The target is a eukaryotic glutathione peroxidase, from a family of enzymes that reduce peroxides. The site is made mostly of loops, with exposed aromatic side chains among small and polar residues, and an 88-residue minibinder meets it chiefly with its strands.

Target sequence: MAAASSATSVHDFTVKDSSGKDVDLSVYRGKVLLIVNVASQCGLTNSNYTQQAQLYEKYKNQGFEILAFPCNQFGGQEPGTNEEIAQFACTRFKADYPIFDKVDVNGNNAAPIYKFLKSSKGGLFGDSIKWNFSKFLVDKEGRVVDRYAPTTSPLSIEKDIKKLLGSS

Starting binder: QEDSLFIEGDFMLLIVEGKGNKYTALFIDMRNGRPKEYIVSMIVDPKSPDSYKIKANFMGKEYKLIPKTSNLFEAFRQLLKELVKIVQ

Computed backbone of the complex, before any changes:
């Protein structure tokens, strides 16, 4: 409660990786982040994972990172284990970026990082996550600078990513 | 609690983005055990104090309707009902 309510940066949060180990997000200080809730069985899955891989390959060596959080709250479209999810994403789509432990993004049990993301950038008609592949853009200081709908393609975010990568 | 979600039977319309009079939604078909998402893009204009004009692109075709209501959310609900007719 106190840490989440006083947070000013995604770097203030700890999350769990796919094996359940704690990851302090301060390790991403200085990087531009795209944070995405993902699912393996969604109609948007193929296009989003494909374009995420393209974006990551182009910018990963320039200080860009994708943080993927599996979530089963939208249509039950992420039912697998963390291992199955990572294998699917990595094998089918070359998802070489971090894929974390499955989380809730809405409701009382929403991961603290998602409560922070939503409070930092609201969406249309409220700040709840609307569906799979909602996206948040985070600057090098850990501040949430923009939010994108499930229907916004990863490649359409490229201009905003380049701006943050070049701005300091 | 979200005013962006509309439900008709086994179908949902979820408004995911809006800027000015332009909206993007997901039409979600829940009938066959796994959700199927379709992108709906639309332009929504007031036509009169009691009606809207909606031009929607859905499954590669353009549809036009005139919801007789002063309430935008009711206009979206009526759009959902029309989209359901198209897929049935």
């Amino acid at each position: 409660m106190a840490a989440a309510s006083s947070a000013t940066s995604v770097h203030d949060f700890t999350v769990k990786d796919s094996s359940g180990k704690d990851v302090d997000l301060s390790v991403y200080r200085g990087k531009v982040l795209l944070i995405v809730n993902v699912a393996s069985q969604c109609g948007l899955t193929n296009s989003n994972y494909t374009q995420q891989a393209q974006l990551y390959e182009k910018y990963k060596n320039q200080g860009f990172e994708i943080l993927a959080f599996p979530c089963n709250q939208f249509g039950g479209q992420e039912p697998g284990t963390n291992e199955e999810i990572a294998q699917f994403a990595c094998t089918r789509f070359k998802a070489d970026y971090p894929i974390f432990d499955k989380v809730d993004v809405n409701g009382n049990n929403a991961a603290p990082i998602y409560k922070f993301l939503k409070s930092s950038k609201g969406g249309l008609f409220g700040d709840s996550i609307k569906w799979n592949f909602s996206k948040f853009l985070v600057d090098k200081e850990g501040r949430v600078v923009d939010r994108y709908a499930p229907t916004t393609s990863p490649l359409s975010i490229e201009k905003d990513i380049k701006k943050l990568l070049g701005s300091s | 609690q979200e005013d962006s979600l509309f439900i008709e039977g086994d179908f949902m319309l979820l408004i995911v983005e809006g800027k000015g009079n332009k909206y993007t939604a997901l039409f979600i078909d829940m009938r066959n055990g796994r959700p199927k998402e379709y992108i709906v893009s639309m332009i929504v204009d007031p036509k009169s104090p009691d009606s809207y004009k909606i031009k929607a692109n859905f499954m590669g075709k353009e549809y036009k309707l005139i919801p007789k209501t002063s309430n935008l959310f009711e206009a979206f609900r009526q759009l959902l009902k029309e989209l359901v007719k198209i897929v049935q």

All structures and binding outcomes here come from computation, and none is measured.

At the start, binder M12, L14, L26, I28 and E37 surround target W131. Binder S4, I15 and F73 meet target F125, while binder V16, T24, L26 and I39 touch target T151. Mutations always refer to the binder, and each candidate is built on and compared with the incumbent, the best design so far.

The first candidate combines E2D and I7R, and its predicted affinity is higher. In the binder's N-terminal loop, the shorter D2 keeps the salt bridge to target K130 but gives up the hydrogen bond to target S128. Position 7, in the first strand, has no steady target contact either way. The contacts don't explain the gain, and neither mutation can be credited alone. Both carry forward.

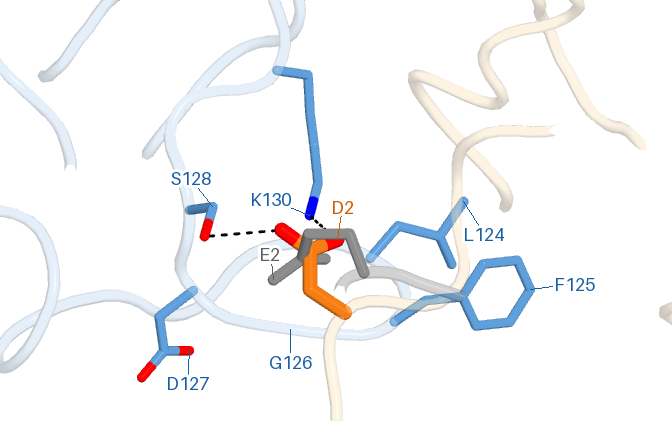
E2D near target F125, S128 and K130, with the old side chain gray, the new one orange and the target's residues blue. Here and below, any dashes link polar atoms that lie close in one sampled model; the description keeps to bonds found in a majority of the models.

S4D with L26M comes out behind in the prediction. Loop residue D4 adds a salt bridge to target K130. In the third strand, M26 keeps leucine's contacts with target W131 and T151 and also reaches L44. Binder Y23 picks up target L124, while binder V16 loses T151. A flexible methionine may fit less snugly, or an exposed salt bridge may repay little of its desolvation cost. The incumbent stays.

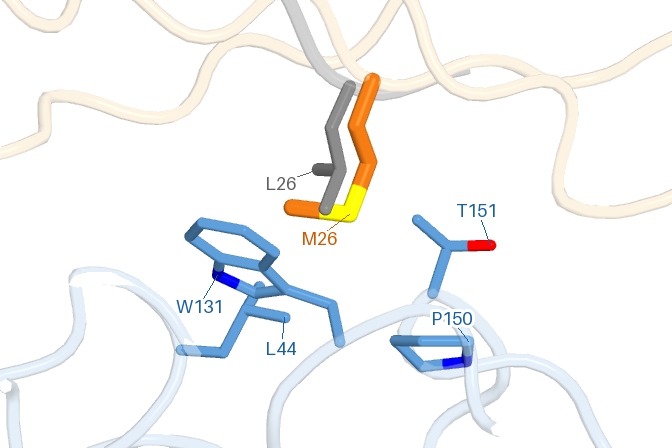
L26M with target L44, W131, P150 and T151.

L26V on its own is predicted to impair binding severely. Leucine spans target W131 and T151, whereas valine only grazes T151. Being a carbon shorter, it probably leaves a gap in this hydrophobic contact, and L26 is retained.

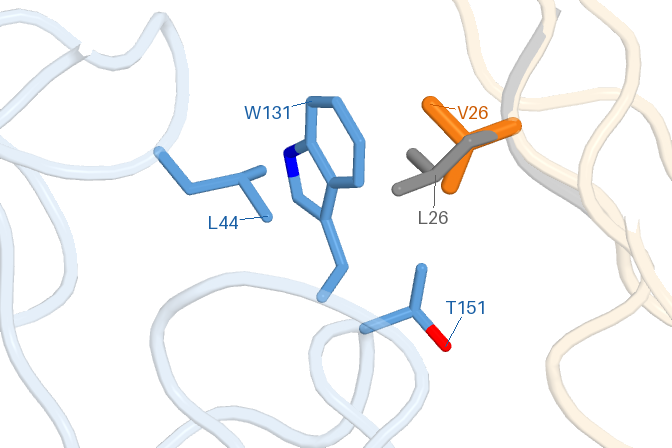
L26V beside target L44, W131 and T151.

The same substitution in the second strand, L14V, is predicted to be beneficial. Valine touches target K130 and W131 just as leucine does, but now binder V16 also reaches K130, and binder Y23 meets target L124 and F125. A smaller, beta-branched residue suits a strand and may let its neighbours settle closer. V14 joins the incumbent.

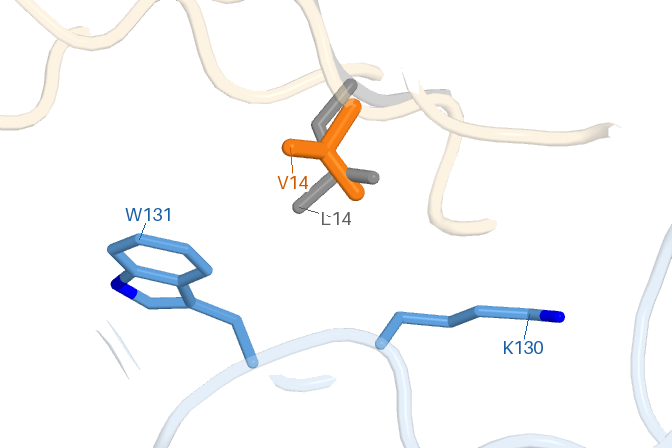
L14V against target K130 and W131.

With V16I and R34Y, predicted affinity is lower. Second-strand I16 keeps target K130, P150 and T151 but loses A149. In a loop, Y34 rests against target Q41 and hydrogen bonds to its backbone, where arginine only brushes it. Meanwhile, binder T24 and L26 lose target T151, and binder E37 loses a contact with target C42. Either mutation could be shifting the sheet, and neither is kept.

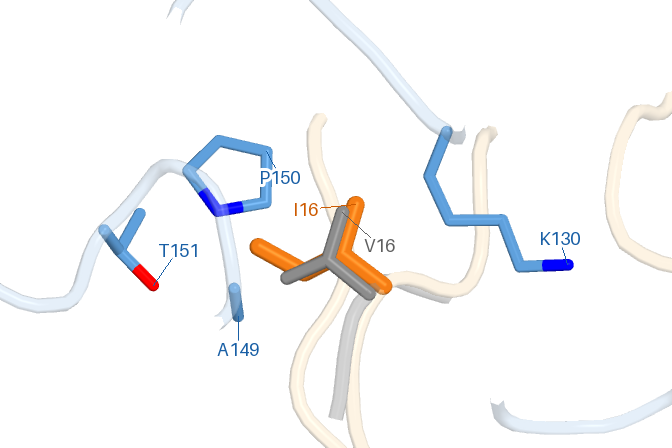
V16I among target K130, A149, P150 and T151.

The candidate carrying I28L and E37R falls far behind in the prediction. It has no reliable bound arrangement, so its contacts can't be read. In the incumbent, third-strand I28 lies against target W131, and fourth-strand E37 hydrogen bonds to the backbone of target G43 and to Q77 and W131. Arginine's side chain cannot accept hydrogen bonds as a carboxylate does, which makes it the likelier culprit, though I28L may contribute. Both are dropped.

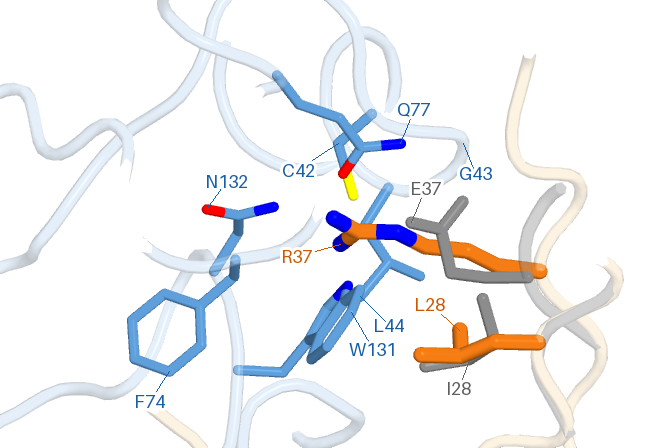
E37R and I28L, laid onto the earlier design's pose, near target C42, G43, Q77 and W131.

L26I plus I28S is predicted to be deleterious. Both positions keep their target partners, W131 and T151 for I26 and W131 for S28. Binder M30 gains target G75, but binder P35 loses both G75 and its backbone hydrogen bond to target Q77, and binder E37 loses C42. Serine offers the tryptophan little nonpolar surface, and isoleucine changes the shape of the contact, so either could be responsible. The incumbent stands.

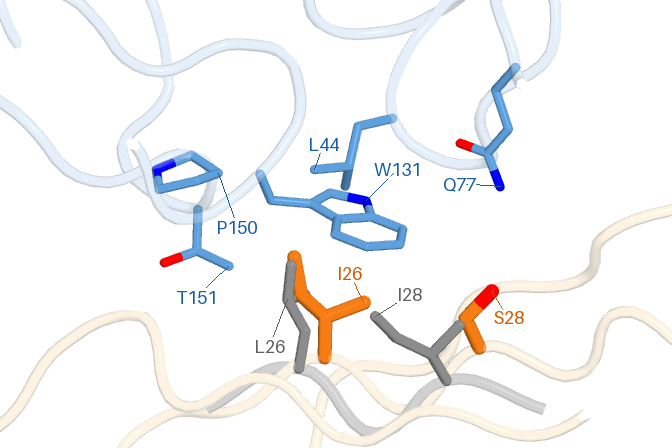
L26I and I28S with target Q77, W131 and T151.

E17R, at the end of the binder's run of second-strand contacts, lowers predicted affinity. Arginine still touches target A149, but binder V16, Y23 and E37 lose target K130, L124 and C42, respectively. Its extra length or reversed charge may disturb how the sheet sits, so it is discarded.

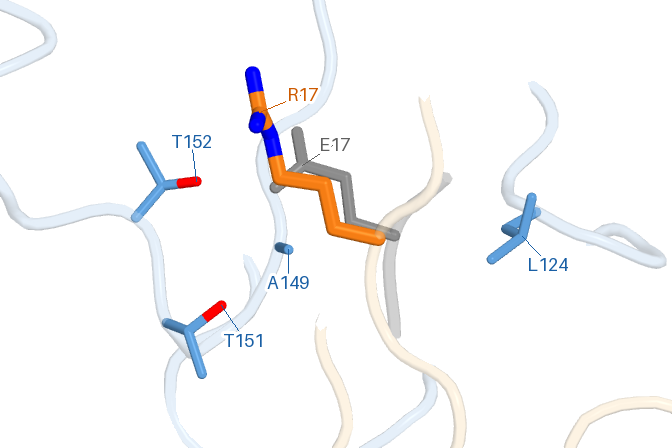
E17R near target L124, A149, T151 and T152.

Predicted affinity is far lower for E37P. Proline touches only target G43, giving up glutamate's hydrogen bonds and its contacts with C42 and W131. This points to the importance of the polar network, although proline may also distort the strand. Glutamate stays.

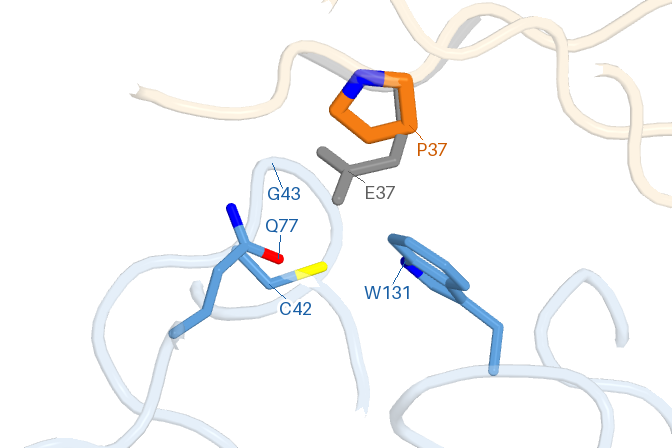
E37P facing target C42, G43, Q77 and W131.

I28V together with E37R is predicted to be strongly deleterious. Once more, no trustworthy placement on the target emerges, and the pair is rejected. Two different conservative changes at binder position 28 give the same result alongside R37, which suggests that the arginine is the problem without isolating it.

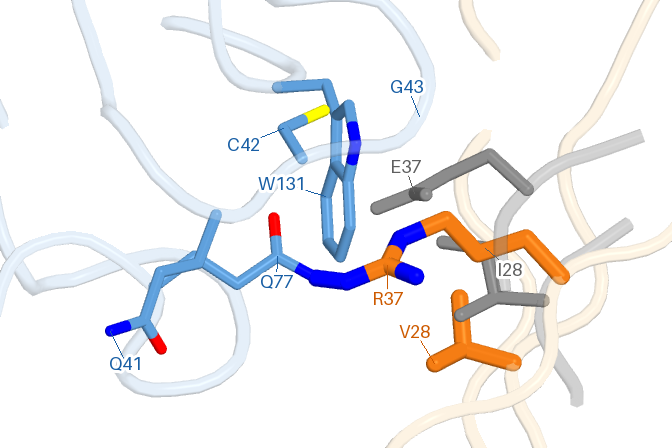
E37R and I28V near target C42, G43, Q77 and W131.

D3P with E17D comes out ahead in the prediction. In the binder's N-terminal loop, proline lies against target F125, which aspartate hardly reaches. D17 keeps the contact with target A149, and binder E37 loses C42, evidently a tolerable loss. Proline offers the aromatic ring a nonpolar face and may stiffen the loop, while D17 preserves the negative charge on a shorter side chain. Their contributions can't be separated, and both enter the incumbent.

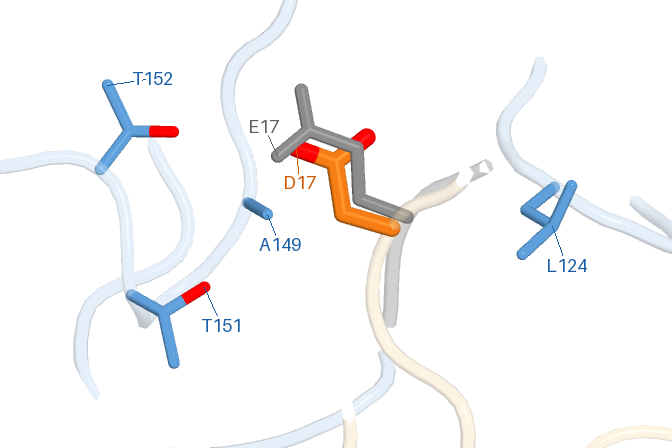
E17D near target L124, A149, T151 and T152.

Pairing I15A with L26F is predicted to impair binding greatly. In the second strand, alanine loses isoleucine's hold on target L124 and F125 and touches K130 instead. F26 adds target L44 and P150 to W131 and T151, but binder P3, S4 and V16 lose target F125, K130 and P150, respectively. Plausibly one hydrophobic patch is underfilled while the other is crowded. Neither mutation is adopted.

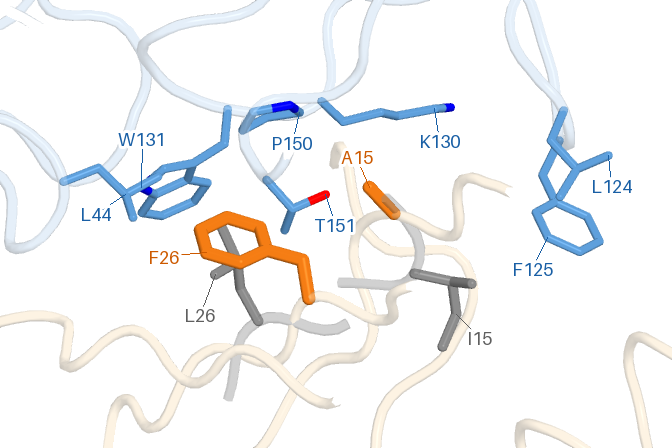
L26F and I15A with target L124, F125, W131 and T151.

K64T is predicted to be about neutral. This sixth-strand position has no steady target contact as either residue, which fits the result, although binder V14 does lose target W131. The incumbent keeps its lysine.

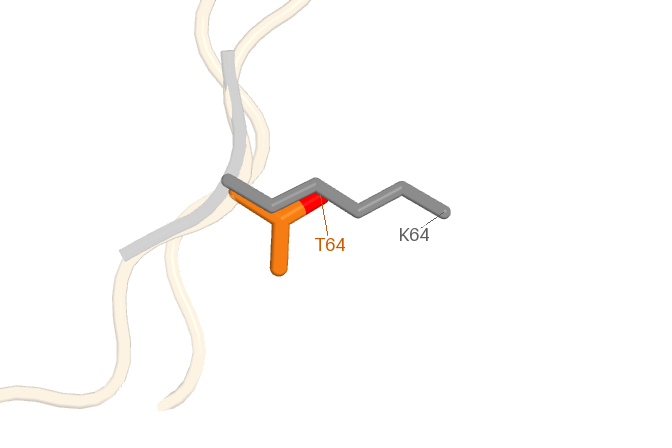
K64T, with no target residue close enough to be drawn.

For I28W, predicted affinity is much lower. The new tryptophan keeps target W131 and adds Q77, but binder P3, V14 and L26 lose target F125, K130 and T151, respectively. Such scattered losses suggest that the large ring pries the binder out of position. I28 remains.

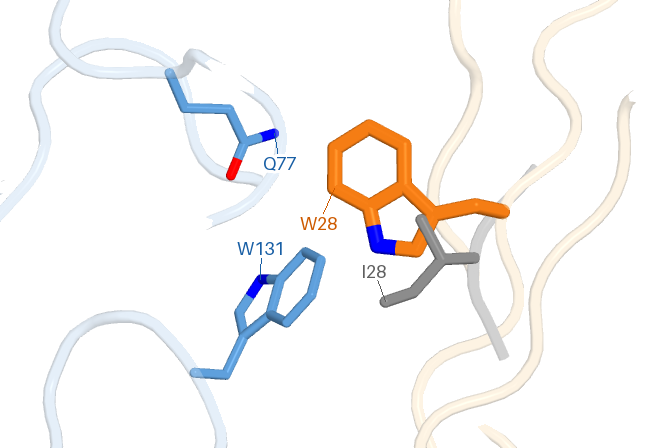
I28W beside target Q77 and W131.

L26V with E37T lands far behind in the prediction. V26 touches target W131 but loses T151. T37 only skims target C42, G43 and Q77, apparently too short to make glutamate's hydrogen bonds. Binder I39 gains target L44, and binder P3 loses F125. Since L26V is already costly alone, threonine's share is uncertain. The incumbent is unchanged.

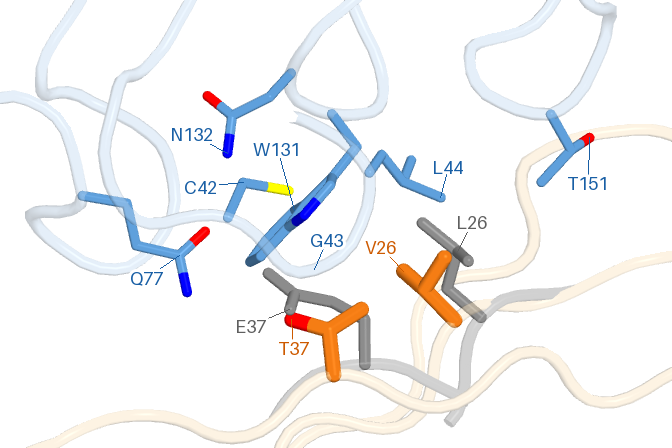
E37T and L26V with target G43, Q77, W131 and T151.

The best design overall carries E2D, D3P, I7R, L14V and E17D. It comes out far ahead of the start in the prediction, with a confidently modelled interface.

Final binder: QDPSLFREGDFMLVIVDGKGNKYTALFIDMRNGRPKEYIVSMIVDPKSPDSYKIKANFMGKEYKLIPKTSNLFEAFRQLLKELVKIVQ

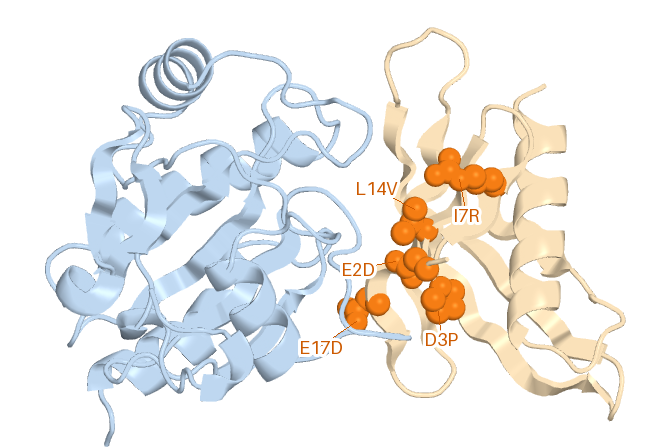
The final complex, with the target pale blue, the binder pale orange and side chains that differ from the start as orange spheres.

Against this target, the predictions favor medium-sized hydrophobic side chains around its W131 and T151: leucine at binder position 26, isoleucine at 28 and the smaller valine at 14, supported by M12 and V16. They favor glutamate at binder position 37, hydrogen bonding to target G43, Q77 and W131. The target's L124 and F125 patch takes nonpolar cover from binder P3, I15, Y23, F73 and F76. Binder D2 pairs with target K130, and an acidic residue at 17 sits by target A149, though the evidence for D2, P3, D17 and I15 comes from paired mutations.

The predictions argue against shortening binder L26, putting a bulky ring at 28, placing arginine at 17 or replacing E37. An added local contact is a poor guide here, since several candidates gain one while losing others across the sheet.